Mutating a minibinder against an EthD domain-containing protein

The target is an EthD domain-containing protein from the Terrabacteria group.

Target sequence: MIKYIALYRKPADAEAFDEAYFASHLPIAAKTPGLLRAEVAKVSRVFVPGFLGEQEPHLVAEMYFESEQALKAAFASPEWQAAGANLTEIGGMDLVAMFAAEVVEG

Starting binder sequence: KLDVIKNQLRIQIKVLEKQGDEDPKEVLEELLDFIETNDKIDDVKDFIKYLLREYVDDDPKDAKKSKSGIFLRNFFGMLLFYLDAADDDDDDDQ

Every structure and outcome here is a computational prediction, and nothing has been measured in an assay.

Design 1. V15I/Q19E changes the binder's first helix, where V15 rests against target A85, T88 and E89, and Q19 hydrogen-bonds to the backbone of E89. The pair makes predicted binding weaker, so the starting design stays. I15 keeps valine's partners, but E19 loses the hydrogen bond. Glutamate lacks glutamine's amide donor and brings negative charge near target E89, which may explain the loss.

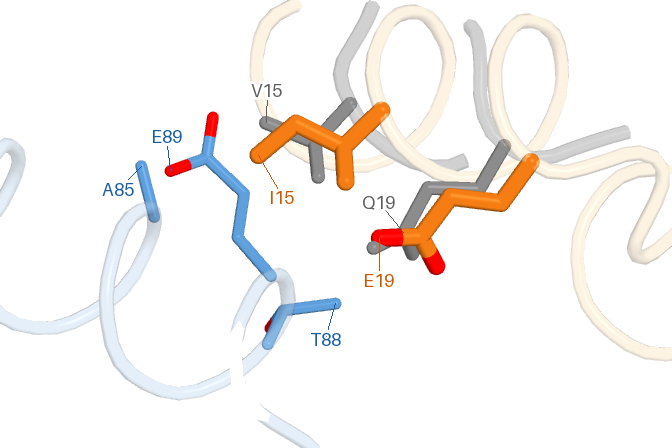
V15I/Q19E beside target A85, T88 and E89, with old side chains gray, new ones orange and target residues blue. Only one of the repeated predictions is pictured each time, with dashes for its possible hydrogen bonds; the text counts only contacts that most of the models share.

Design 2. S66R/A85G alters the binder's fourth helix, where S66 has no lasting target contact and the backbone of A85 hydrogen-bonds to target K72. In predicted binding, this variant is improved, and both mutations carry forward. R66 forms a salt bridge with target E54, while G85 only grazes K72. The new charge pair plausibly outweighs the lost hydrogen bond, though neither mutation is tested alone.

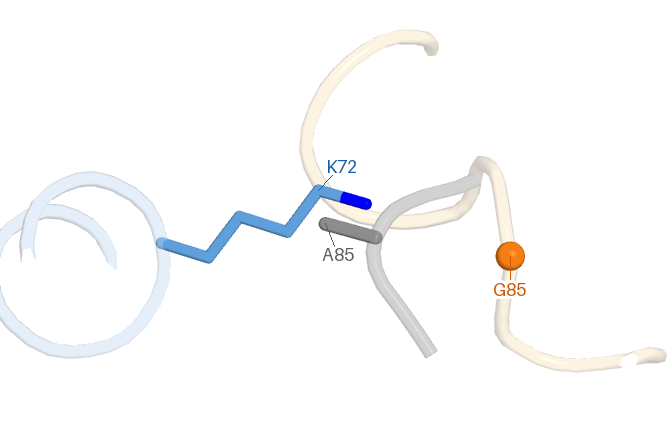
A85G near target K72, with the old binder laid onto the new pose.

Design 3. A63K/I70T replaces binder A63, which has no stable target partner, and I70, which leans on target D94. We'd expect binding on par with the best design so far, so neither is kept. K63 finds no partner, and T70 still meets D94. A small polar side chain seems to serve about as well as a hydrophobic one beside this aspartate.

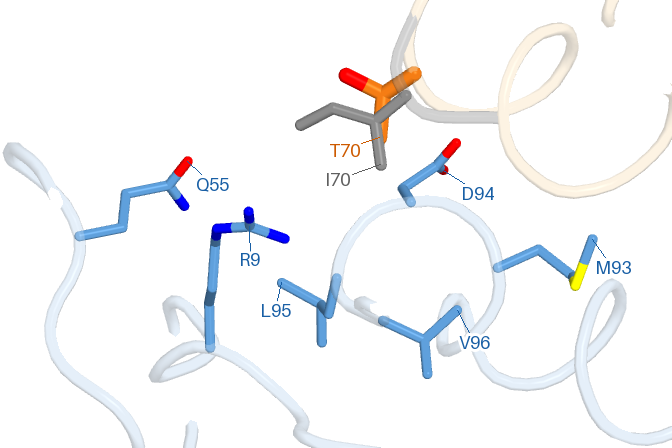
I70T among target R9, Q55, M93, D94, L95 and V96.

Design 4. V4L/Y82F changes two binder residues that both lie against target F75 and A76. This binder is predicted to hold the target less tightly and is set aside. Both new side chains keep A76 but lose F75, as does binder Q8. A poorer fit around that aromatic ring may be responsible, even though binder F81 now reaches it.

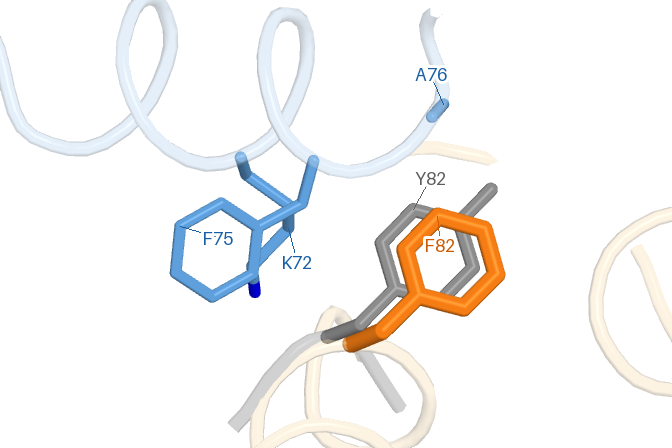
Y82F beside target K72, F75 and A76.

Design 5. I11W/Q12W puts tryptophans at binder I11, which contacts target Q81 and A85, and Q12, which hydrogen-bonds to target T88 and the G84 backbone. In the model, this appears to compromise binding severely, and it is dropped. Both rings touch the target, but Q12's hydrogen bonds vanish and binder V15 loses its packing. The added bulk probably props the helix away from the surface.

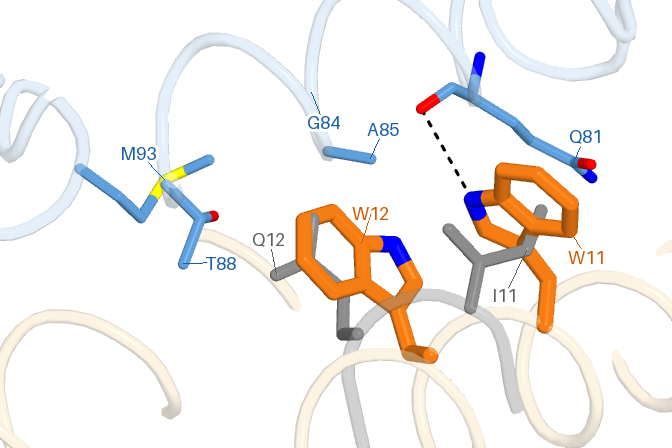
I11W/Q12W against target Q81, G84, A85, T88 and M93.

Design 6. D21R/A63K changes a binder loop residue and a fourth-helix residue, neither in steady contact with the target. The pair makes predicted binding stronger and joins the best design so far. R21 forms a salt bridge with target D94, while K63 remains unpaired. Since A63K brings no evident gain in design 3, the charge reversal beside an acidic target residue is the likelier cause.

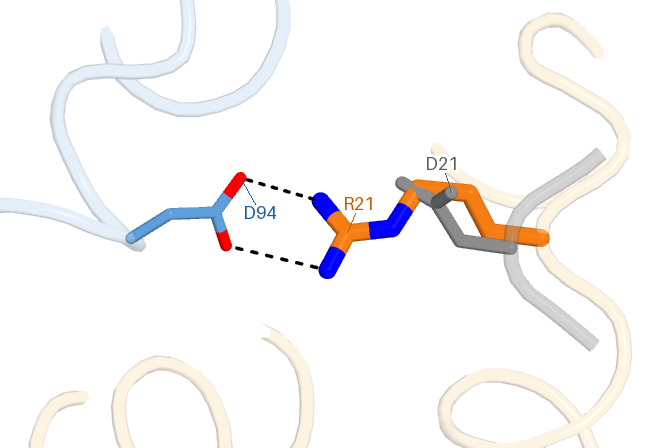
D21R beside target D94.

Design 7. L16Q/D88P replaces binder L16, which only brushes target T88, and D88, which has no regular target contact. Predicted binding is badly impaired, and the pair is discarded. The contacts are essentially unchanged and don't explain the drop. Losing a hydrophobic leucine or putting proline into a helix could disturb the binder's own fold, but that is conjecture.

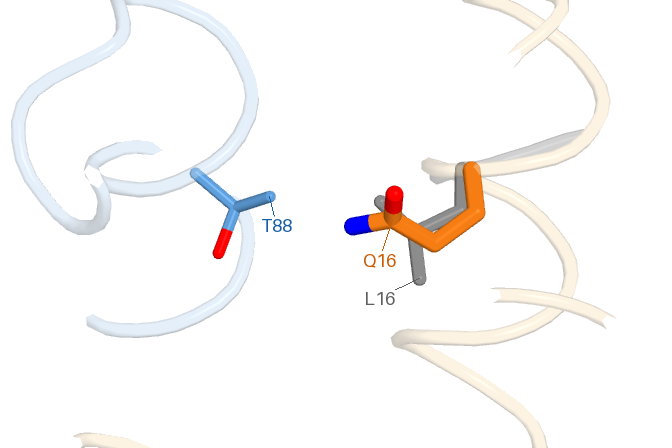
L16Q near target T88.

Design 8. E30A/I70T changes binder E30, a second-helix residue with no consistent target partner, and I70, which sits against target D94. We'd expect binding to match the best design so far, which stays in place. A30 gains no contact, and T70 again keeps D94. Together with design 3, this suggests that position 70 doesn't depend on isoleucine's hydrophobic bulk.

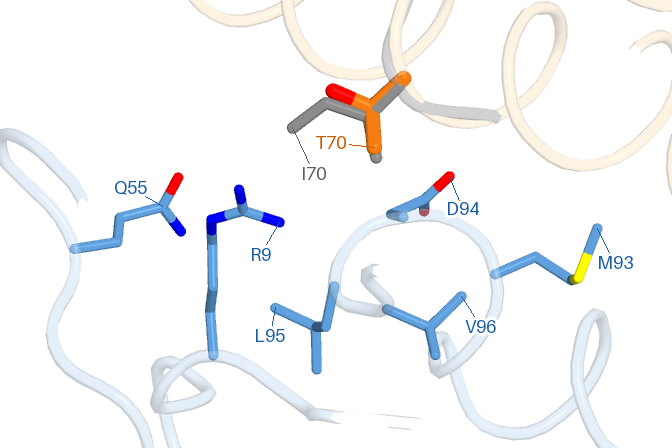
I70T with target R9, Q55 and M93 through V96.

Design 9. I11L/K14P swaps binder I11, which lies on target Q81 and A85, and K14, which has no lasting target contact. This binder is predicted to bind about as tightly as the best design so far and isn't adopted. L11 keeps Q81, but both it and binder V15 lose target A85. Those contacts seem dispensable here, and the model tolerates the proline despite its usual cost to a helix.

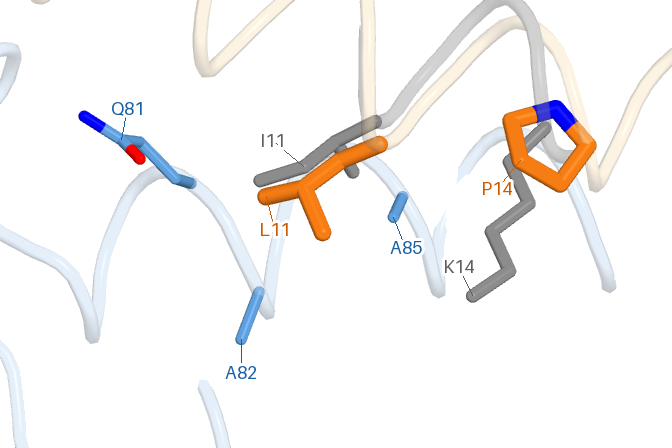
I11L/K14P near target Q81, A82 and A85.

Design 10. Q8L/V15P replaces binder Q8, which touches target F75 and Q81 and hydrogen-bonds to the F75 backbone, and V15, which meets target A85, T88 and E89. In the calculation, this appears to compromise binding, so it isn't kept. L8 retains only Q81, while P15 keeps valine's partners. Either the loosened hold on target F75 or strain from a helical proline could contribute.

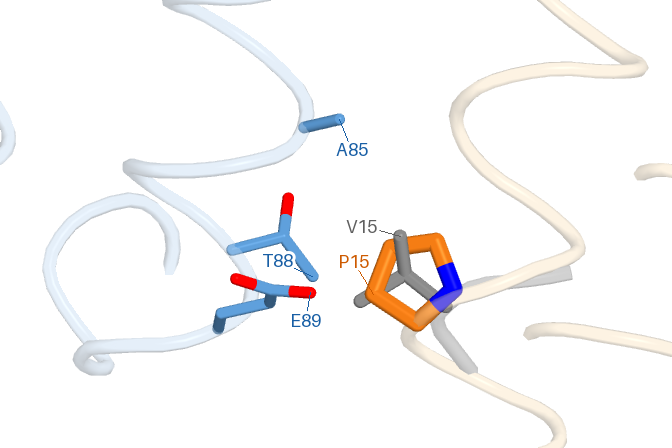
V15P against target A85, T88 and E89.

Design 11. L16Y/D88N changes binder L16, in glancing contact with target T88, and D88, which has no steady partner. The pair makes predicted binding much weaker and is dropped. Y16 now presses on target T88, while binder F71 loses T88, binder V4 loses target F75 and binder K67 loses target D94. Position 16 may need leucine to support the interface's shape, but design 7 also changes both positions, so D88 can't be excluded.

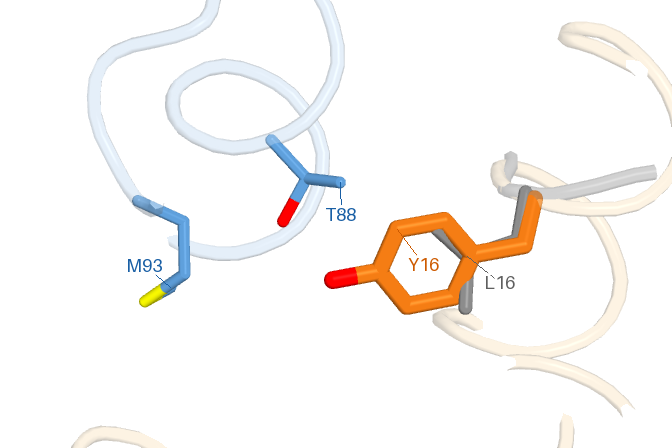
L16Y beside target T88 and M93.

Design 12. N7Q/D89E lengthens binder N7, which grazes target Q81, and D89, a loop residue without a stable target contact. Predicted binding is essentially unchanged, and neither mutation carries forward. Q7 now rests on Q81, while E89 of the binder finds no partner. Extra contact between two flexible polar side chains apparently adds little.

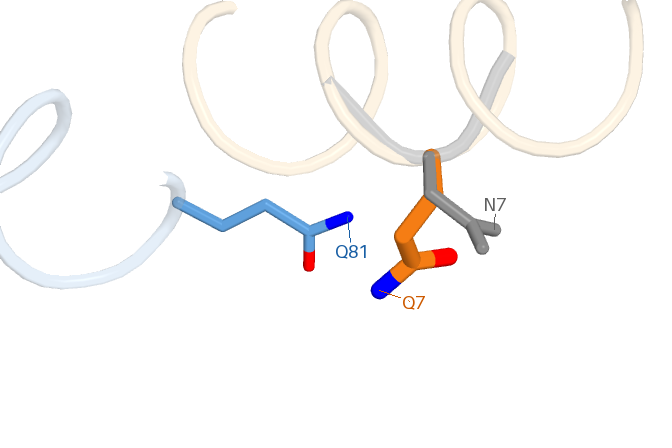
N7Q beside target Q81.

Design 13. Q8T/I11Q changes binder Q8, which contacts target F75 and Q81 and hydrogen-bonds to the F75 backbone, and I11, which meets target Q81 and A85. We'd expect binding level with the best design so far, which is retained. T8 touches only Q81, and Q11 hydrogen-bonds to that same residue. The new bond may offset the lost one, or the F75 bond may matter little, which would point toward the proline in design 10.

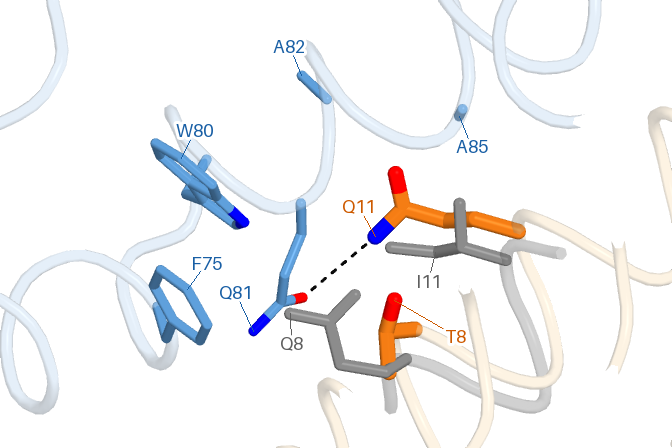
Q8T/I11Q among target F75, W80, Q81, A82 and A85.

Design 14. V15A/F71T shrinks binder V15, which sits on target A85, T88 and E89, and F71, which covers target T88 and M93. This binder is predicted to bind far less tightly and is set aside. A15 loses E89, and T71 keeps M93 but loses T88 while gaining a hydrogen bond to target D94. That bond probably can't replace the hydrophobic surface removed at the two positions.

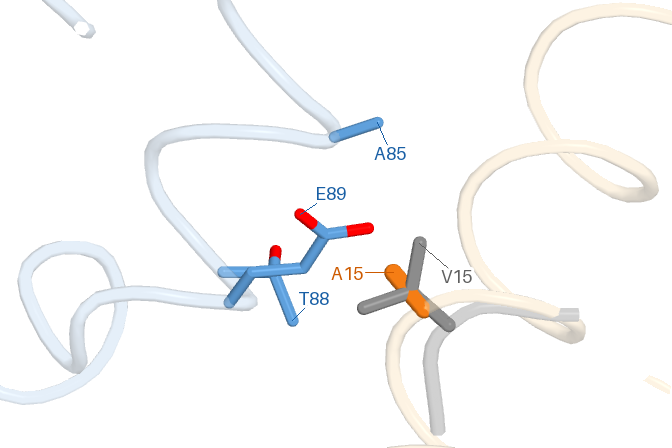
V15A near target A85, T88 and E89.

Design 15. N7Q/N74L changes binder N7, which skims target Q81, and N74, which hydrogen-bonds to the backbone of target M93 and V96 and nestles against V96 and M98. In the model, this appears to compromise binding heavily, and it is discarded. Q7 rests on Q81, and L74 touches M93 and V96 without hydrogen bonds. N7Q is tolerated in design 12, so the likely culprit is leucine leaving the target's backbone groups without a partner.

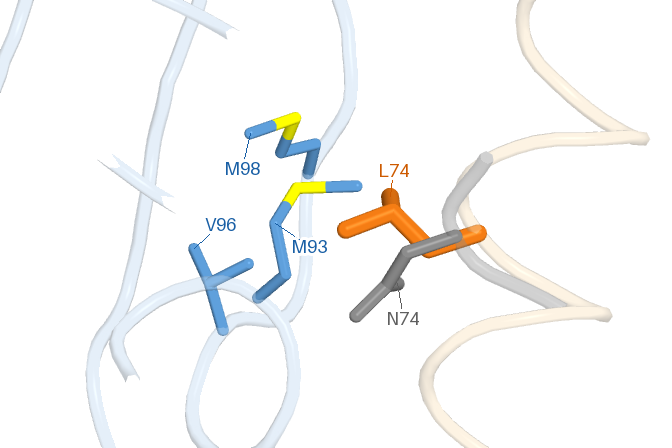
N74L beside target M93, V96 and M98.

Design 16. V4L/F71H replaces binder V4, which contacts target F75 and A76, and F71, which lies on target T88 and M93. Predicted binding is greatly impaired, so the pair isn't kept. L4 again loses F75, while H71 keeps both partners and adds a hydrogen bond to T88. As in design 14, a more polar residue may suit this spot poorly, though V4L also appears in weaker design 4 and may share the blame.

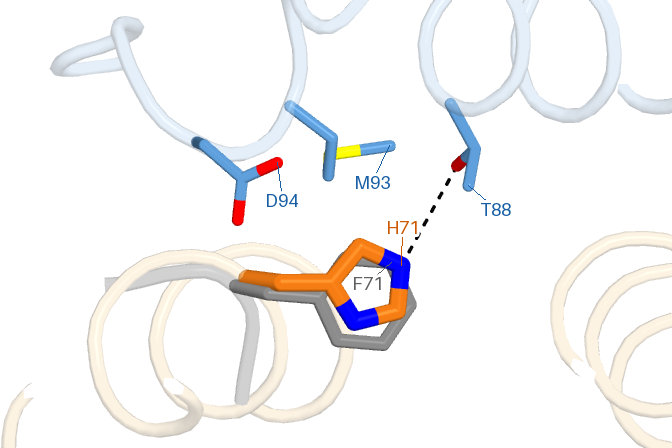
F71H among target T88, M93 and D94.

The best design overall is design 6, which carries D21R/A63K/S66R/A85G. It is predicted to bind far better than the starting binder, and its interface is modelled with confidence.

Final binder sequence: KLDVIKNQLRIQIKVLEKQGREDPKEVLEELLDFIETNDKIDDVKDFIKYLLREYVDDDPKDKKKRKSGIFLRNFFGMLLFYLDGADDDDDDDQ

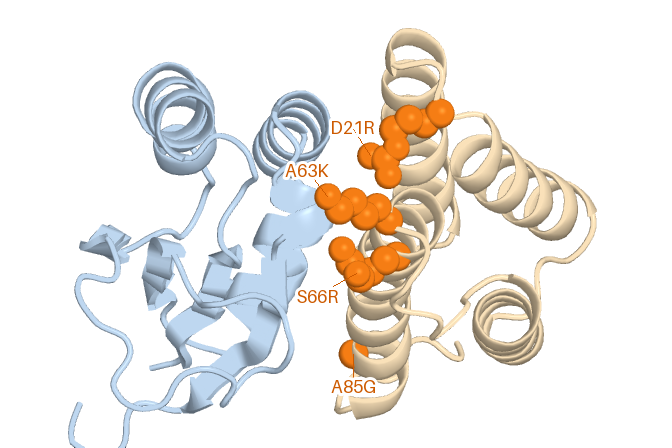
The final complex, with the target pale blue, the binder pale orange and side chains that differ from the start shown as orange spheres.

Against this target, the predictions favor an interface carried by the binder's first and fourth helices. On the first, they favor modestly sized side chains: V4 against target F75 and A76, Q12 hydrogen-bonding to target G84 and T88, V15 on target A85, T88 and E89, and the Q19 amide reaching the nearby backbone. On the fourth, they favor a hydrophobic ring at 71 over target T88 and M93, and asparagine at 74 to pair with the backbone of target M93 and V96. Binder M78, F81 and Y82 add packing around target L71, F75 and M98.

Both predicted gains include an arginine that reaches an acidic target residue, with binder R21 meeting D94 and binder R66 meeting E54. Binder positions 7, 8, 11 and 70 tolerate some substitutions. Because mutations come in pairs, individual blame is tentative, but the predictions disfavor tryptophans at 11 and 12 together, glutamate at 19, leucine at 4 or 74, polar replacements at 71, and changing L16 along with D88.